Design review of a minibinder against an alphaproteobacterial thioesterase domain-containing protein

Target sequence, possibly one domain of the protein: MTQTPHPLIPEGWVQLAPVETFSAMAGPYYFRPYDEKEPGCGFLSEPRHANLGGIVHGGALLTLADMALWDICRRVVGRFRGVTVTMNSEFLSPGPIGKFIMATGETTRIGKSMMFARGLVTCDGETLLAFSGALKRINPR

Starting binder, 82 residues: SDDEIEFDVDIRVKNKKGEIRDYVASIELEPIKILDEDYYFVDIDVERGGKPGYYVDQFIMPKDKLEILEDVLEFIKKVLSQ

Predicted structure:
């Protein structure tokens, strides 16, 4: 018996294995196929992601942006271990519940130990959050 | 370092088109401590024909819970079978 993909999850996107407890609570997260160059990750918003006003919690959007920094950098530099050093963001529009919330972006500078990226969190063509940040490599090759 | 563990796991799957594909999961385990407890930082990169990136993931697991890695590898097989 094959599972039919959820209609709001983009065709061909893959779920990461549900290992981490925080990732299971905050996600599940879906990523654009890794054989594609363009970064892309997201989650389907559910009531458990809502704040008291019934829209996607700002922290859930920031968590997605953090995952996106990793996704963006990984596709450029390949395998790395790193930590987020900075994250800057602007909350621009409320995130609806029951929709696929997506993050995309690009690197802006790849240094020896520091990697900088920027992007947008969007839903149905509307920008919910703009972000930028930096990852520091741990034990670079 | 002599604390790091690196190994490959061969993965053979049949995709939706009935095609047999042979992948190699390149796995790195690095010991770390969190609150004086022993963990592995795990990095997985699945390759085919020497090309990386068919599946990538990073996570933390307790050193005494290696079944988590086995579960992840089974999950990867499902993903690659699509």

The site on the target included a basic patch (R74, R79 and R81), the aromatic residues Y34 and W70, and a loop running from V14 to V19. The binder faced the arginines with acidic residues on strands 2 and 3, and met the loop with strand 4 and its helix. All structures and outcomes here were computed predictions, with nothing measured in the lab.

The first candidate, E30R with D57Q, left predicted affinity about the same. On strand 4, binder Q57 gained packing against target L16 and A17 and a hydrogen bond to the A17 backbone. On strand 2, R30 replaced a salt bridge to target R81 with a close approach of like charges. The effects may have cancelled, and neither mutation was kept.

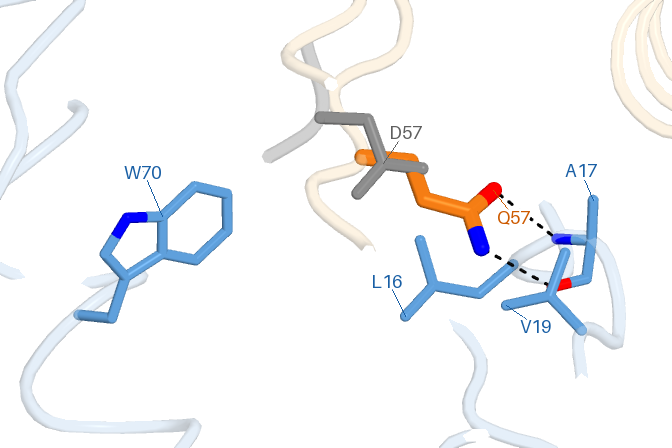
D57Q near target L16, A17, V19 and W70, with the old side chain gray, the new one orange and target residues blue. Each close-up shows one of several predicted models, with close polar atoms joined by dashes; the text goes by what most predictions agree on, which may be fewer bonds.

G53F with V56K ranked far worse. Binder V56 had rested against target Y34 and R74, while the loop residue G53 only grazed Y34 and D35. The variant could not be placed reliably, so repulsion between the lysine and target R74 is only one possible cause.

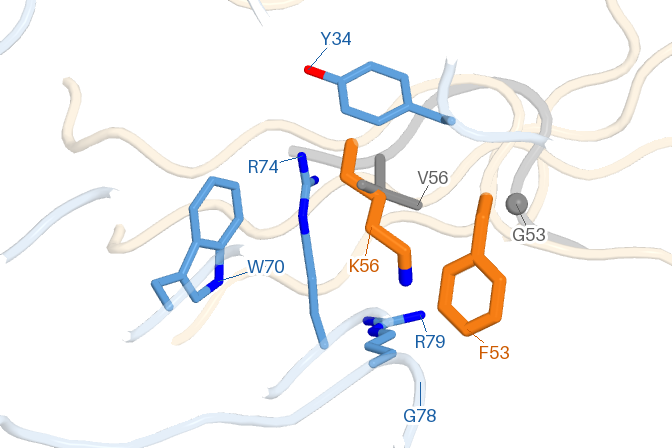
V56K and G53F near target Y34, W70, R74 and R79.

Predicted affinity decreased with D43E and I44Y, both on strand 3. Binder D43 had held target R79 through a salt bridge, packing and a backbone hydrogen bond, whereas I44 hardly reached it. No dependable binding arrangement emerged to show which mutation mattered.

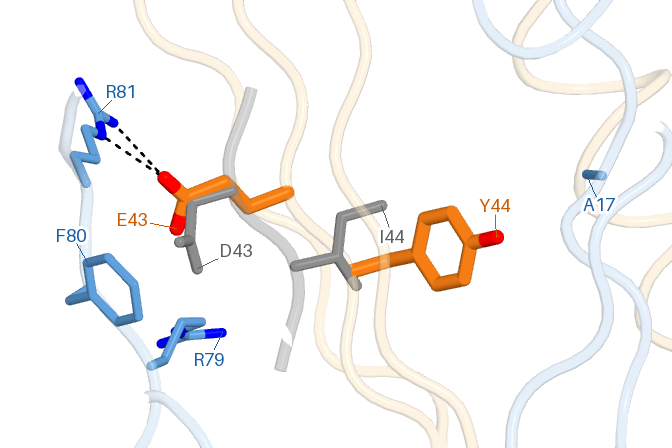
D43E and I44Y with target A17, R79, F80 and R81.

F41D, also on strand 3, ranked level with the start. Where phenylalanine had simply lain against target R81, aspartate added a salt bridge and a backbone hydrogen bond. However, binder E30 lost its own bridge to R81, and binder Q58 lost its hydrogen bond to target W70, perhaps offsetting the gain.

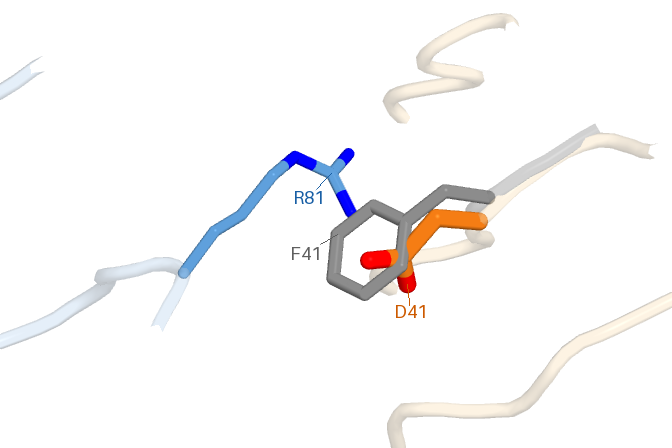
F41D beside target R81.

F75H, in the binder's helix, came out far ahead in the prediction and became the working design. Phenylalanine had covered target Q15 through P18. Histidine kept most of that packing and added hydrogen bonds to the backbone of Q15 and A17, suggesting that this loop suits a ring that can also pair with its polar main chain. Elsewhere, binder D43 gained a salt bridge to target R74.

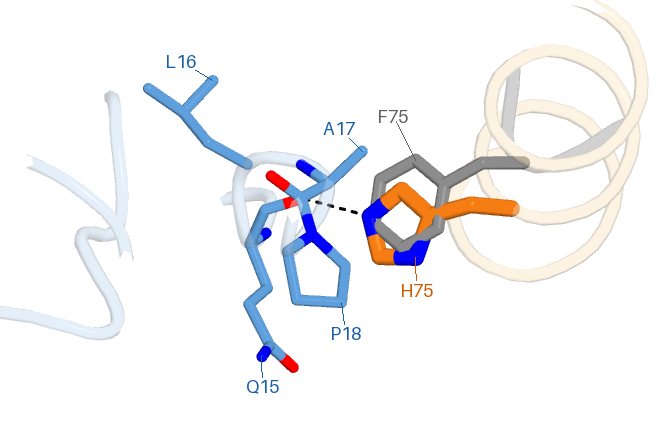
F75H against target Q15, L16, A17 and P18.

F41Q with H75Q was expected to reduce affinity sharply. The pair removed the binder rings that lay against target R81 and Q15 to A17, and the resulting complex was uncertain. Glutamine can form hydrogen bonds but lacks histidine's flat surface, which may have mattered, although neither mutation was tested alone.

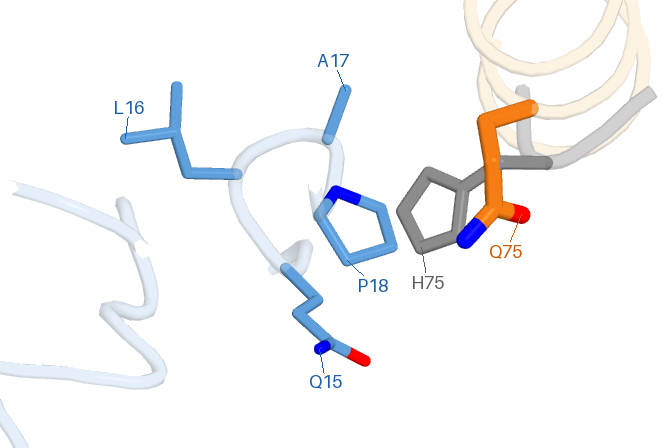
H75Q alongside target Q15, L16, A17 and P18.

D57K fell far behind the working design in the prediction. Binder D57 had touched target L16, and the lysine variant had no trustworthy placement. Reversing a negative charge near an arginine-rich site may be unfavorable, but the L16 contact does not explain the loss.

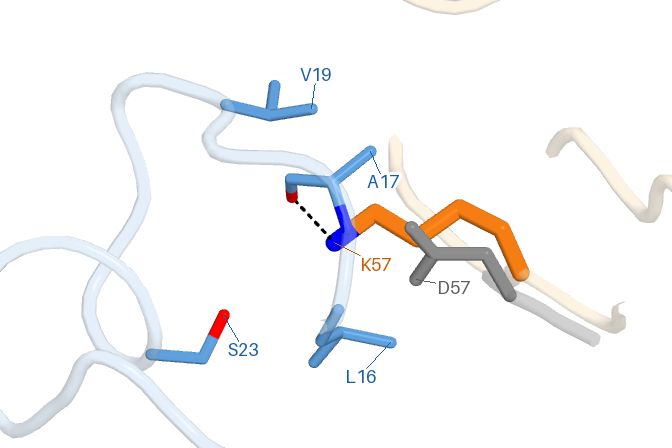
D57K near target L16, A17, V19 and S23.

E28A with V79F brought a large decrease in predicted affinity. Alanine removed the salt bridge and packing between strand 2 and target R79, and binder D43 lost its backbone hydrogen bond to that arginine. In the helix, binder F79 still touched target V14, as valine had. The contacts point toward E28A, though the bulkier ring could also have contributed.

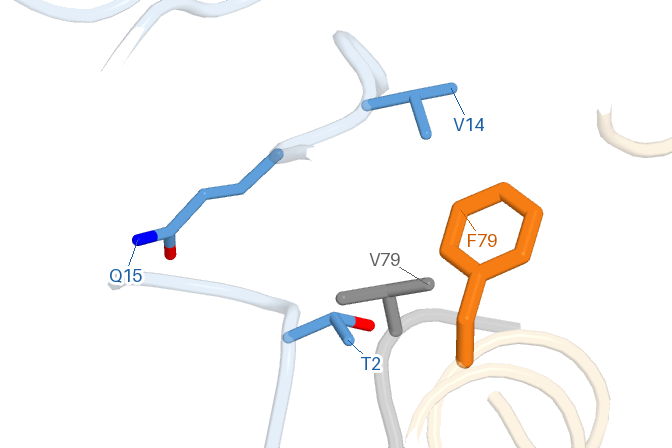
V79F with target T2, V14 and Q15.

F59I, on strand 4, ranked far worse. Isoleucine still met target V19, but binder Y55 lost its packing against target L16, and binder H75 lost its hydrogen bond to target A17. The larger phenylalanine may help seat the binder along the whole loop.

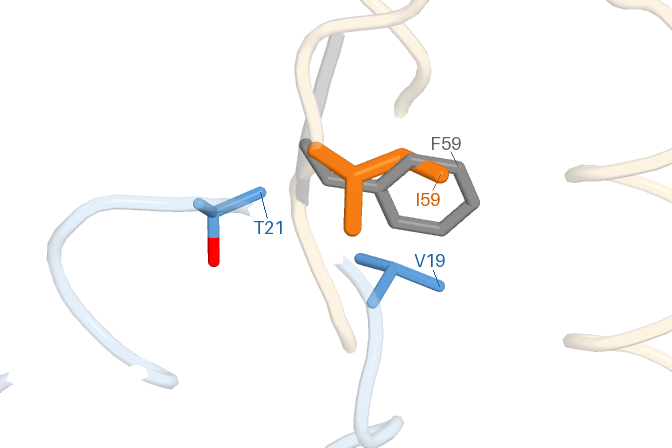
F59I beside target V19 and T21.

E28D was expected to hurt considerably. The shorter acid still paired with target R79 and also bridged to target R141, but it no longer packed against R79. Binder D43 and G53 lost backbone hydrogen bonds to target R79 and Y34, respectively. Glutamate's length therefore seemed to matter beyond its charge.

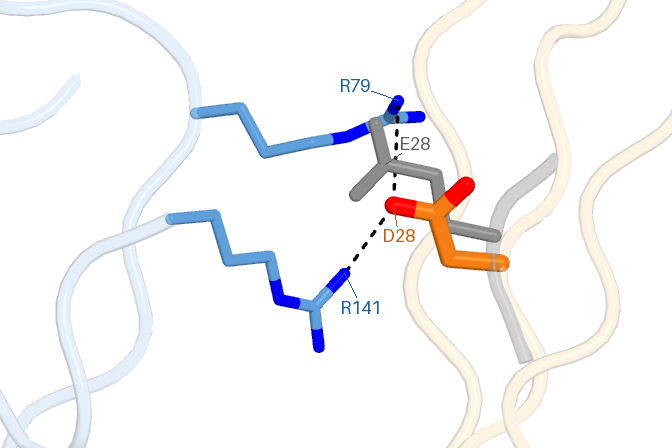
E28D with target R79 and R141.

Predicted affinity dropped steeply with Y55H and F59V. Binder Y55 had touched target L16 and hydrogen-bonded to the A17 backbone, while F59 covered target V19. Shrinking both strand 4 residues plausibly loosened the fit to that loop, but the modelled complex was too uncertain to tell.

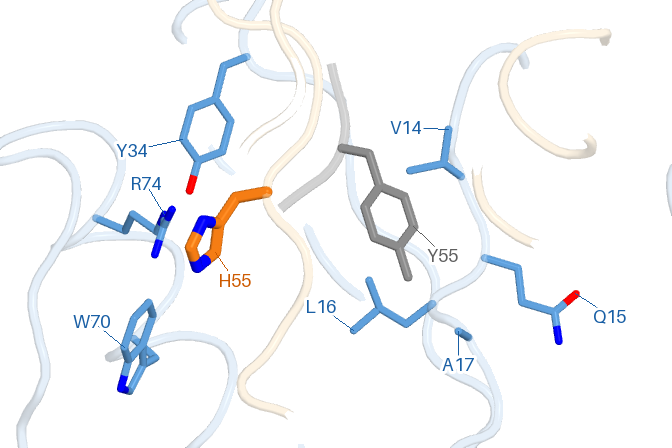
Y55H, laid onto the earlier design's pose, near target V14 to A17, Y34, W70 and R74.

D43E alone ranked far worse than the working design. Binder D43 now bridged both target R74 and R79, and the glutamate version found no reliable position on the target. With the charge unchanged, the extra methylene probably fitted this pair of arginines poorly.

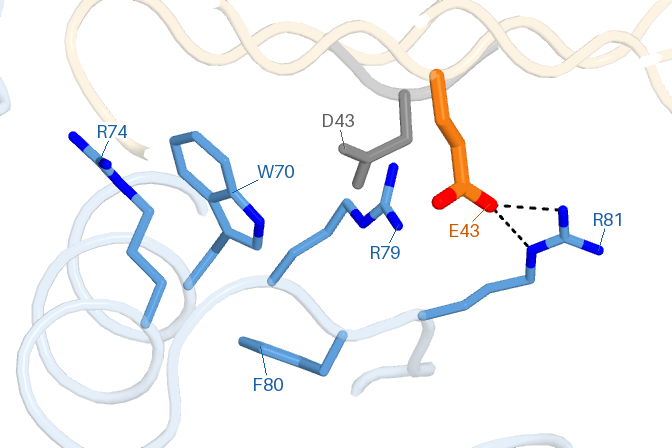
D43E among target W70, R74, R79, F80 and R81.

F41E with Y54P increased predicted affinity, and both were carried forward. Binder E41 kept the packing against target R81 and added a salt bridge, while E30 lost its own. In the loop before strand 4, where tyrosine had made little contact, P54 settled against target P33 and made a main-chain hydrogen bond with Y34. Binder G53 shifted its backbone pairing to target D35. Proline may have steadied this loop, but the two contributions were not separated.

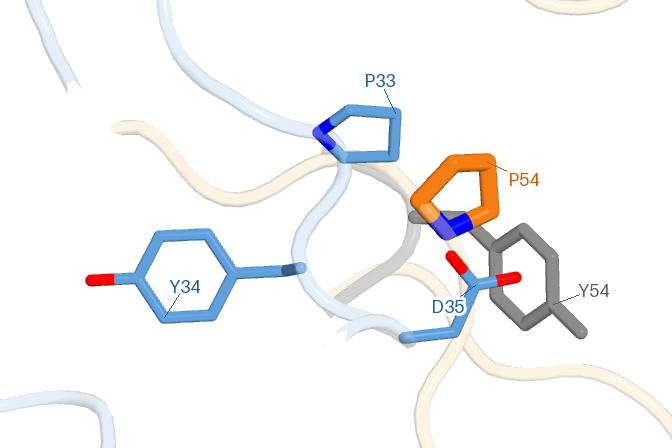
Y54P beside target P33, Y34 and D35.

Q82R, at the binder's C-terminus, made no appreciable difference to the ranking and was not kept. Unlike glutamine, arginine reached the target, touching G12 and hydrogen-bonding to the backbone of G12 and W13. Contacts from a presumably mobile chain end may be worth little.

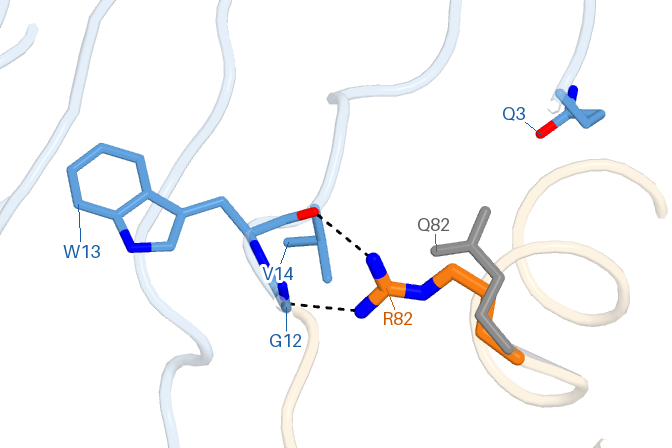
Q82R near target Q3, G12, W13 and V14.

V56I with M61I was expected to reduce affinity greatly. Binder V56 had nestled against target Y34, W70 and R74, whereas M61 had no consistent contact. Crowding at position 56 is a reasonable guess, although the pair yielded no credible complex in which to check it.

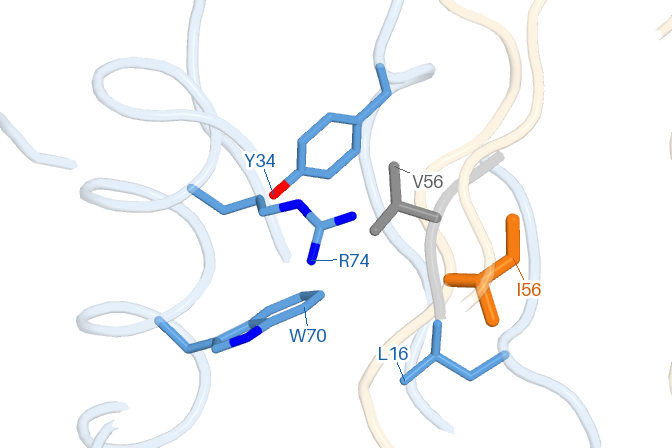
V56I, overlaid on the earlier design's pose, with target L16, Y34, W70 and R74.

D43E, tried on the updated working design, came out behind in the prediction. Glutamate bridged target R79 and R81 instead of R74 and R79, and gave up the backbone hydrogen bond to R79. Binder Q58 also lost its bond to the target F80 backbone. This supported the inference that aspartate's shorter reach fits better here.

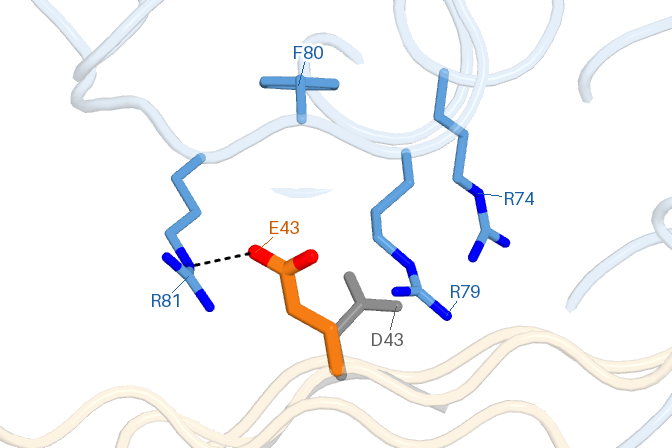
D43E with target R74, R79, F80 and R81.

E4L with D45Y left the predicted affinity essentially unchanged, and neither was retained. Binder position 4 stayed at the fringe of the interface. On strand 3, Y45 traded a salt bridge with target R74 for packing against Y34 and R79, possibly an even exchange.

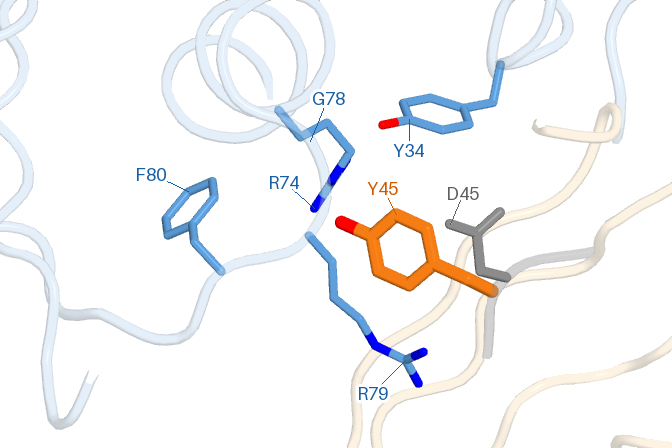
D45Y near target Y34, R74, G78, R79 and F80.

P52R with V56A was expected to enhance affinity, and both joined the working design. Binder P52 had only brushed the target, but arginine lay against target Y34, D35 and R75 and hydrogen-bonded to the R75 backbone. Binder A56 kept contact with target Y34 and R74 while losing W70. The added loop contacts, the smaller side chain or both could account for the gain.

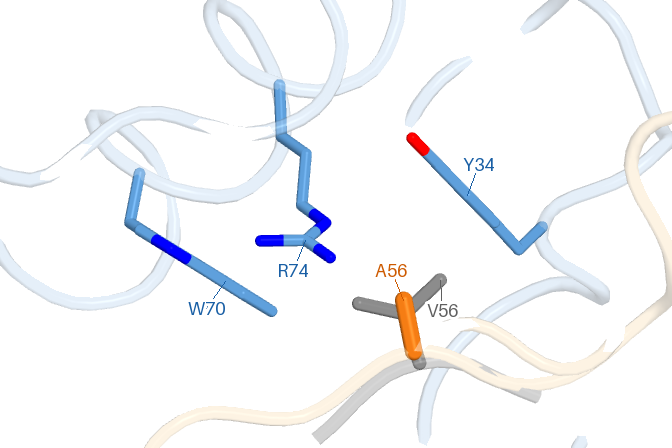
V56A against target Y34, W70 and R74.

R52P with D57V ranked far worse and was discarded. Restoring proline removed the arginine's contacts, leaving only a glancing one with target D35. Binder V57 touched target L16 as aspartate had, but binder Y55 and H75 both lost their packing there. Either mutation may have contributed.

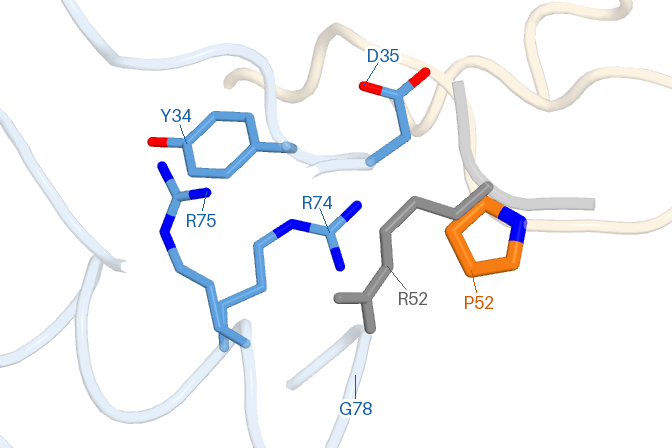
R52P near target Y34, D35, R74, R75 and G78.

The best design overall carried F41E, P52R, Y54P, V56A and F75H. It ranked far better than the start, and its interface was predicted with confidence.

Final binder: SDDEIEFDVDIRVKNKKGEIRDYVASIELEPIKILDEDYYEVDIDVERGGKRGPYADQFIMPKDKLEILEDVLEHIKKVLSQ

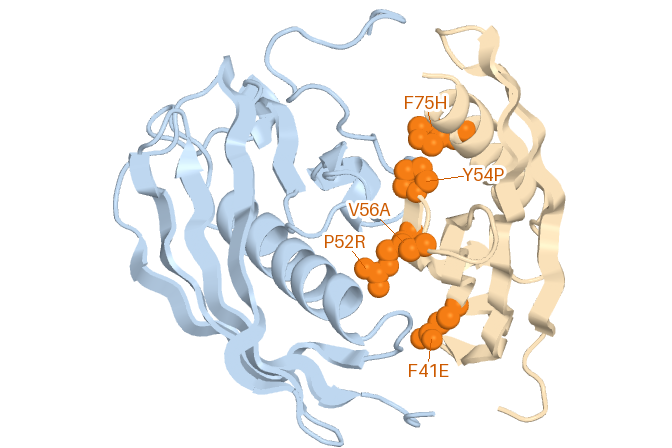
The whole final complex, with the target pale blue, the binder pale orange and side chains that differ from the start as orange spheres.

The predictions favor a binder that meets the target's arginines with acids of particular lengths. Glutamate suited binder position 28, against target R79, and aspartate suited position 43, bridging target R74 and R79. Swapping either for the other acid was expected to hurt. Binder E41 paired with target R81 and D45 with R74 and R79, though the evidence that these positions need an acid was weaker.

Along the target's V14 to V19 loop, the predictions favor rings combined with hydrogen bonds to the backbone. Histidine at binder position 75 was the clearest single gain, phenylalanine ranked far above isoleucine at 59, and Y55 supplied both kinds of contact. Near target Y34, they favor binder R52, G53 and P54 with a small residue at 56, although that evidence came from paired mutations. Lysine at binder position 57 is best avoided, and larger residues at 53 or 56 deserve caution, having appeared only in pairs that ranked far worse.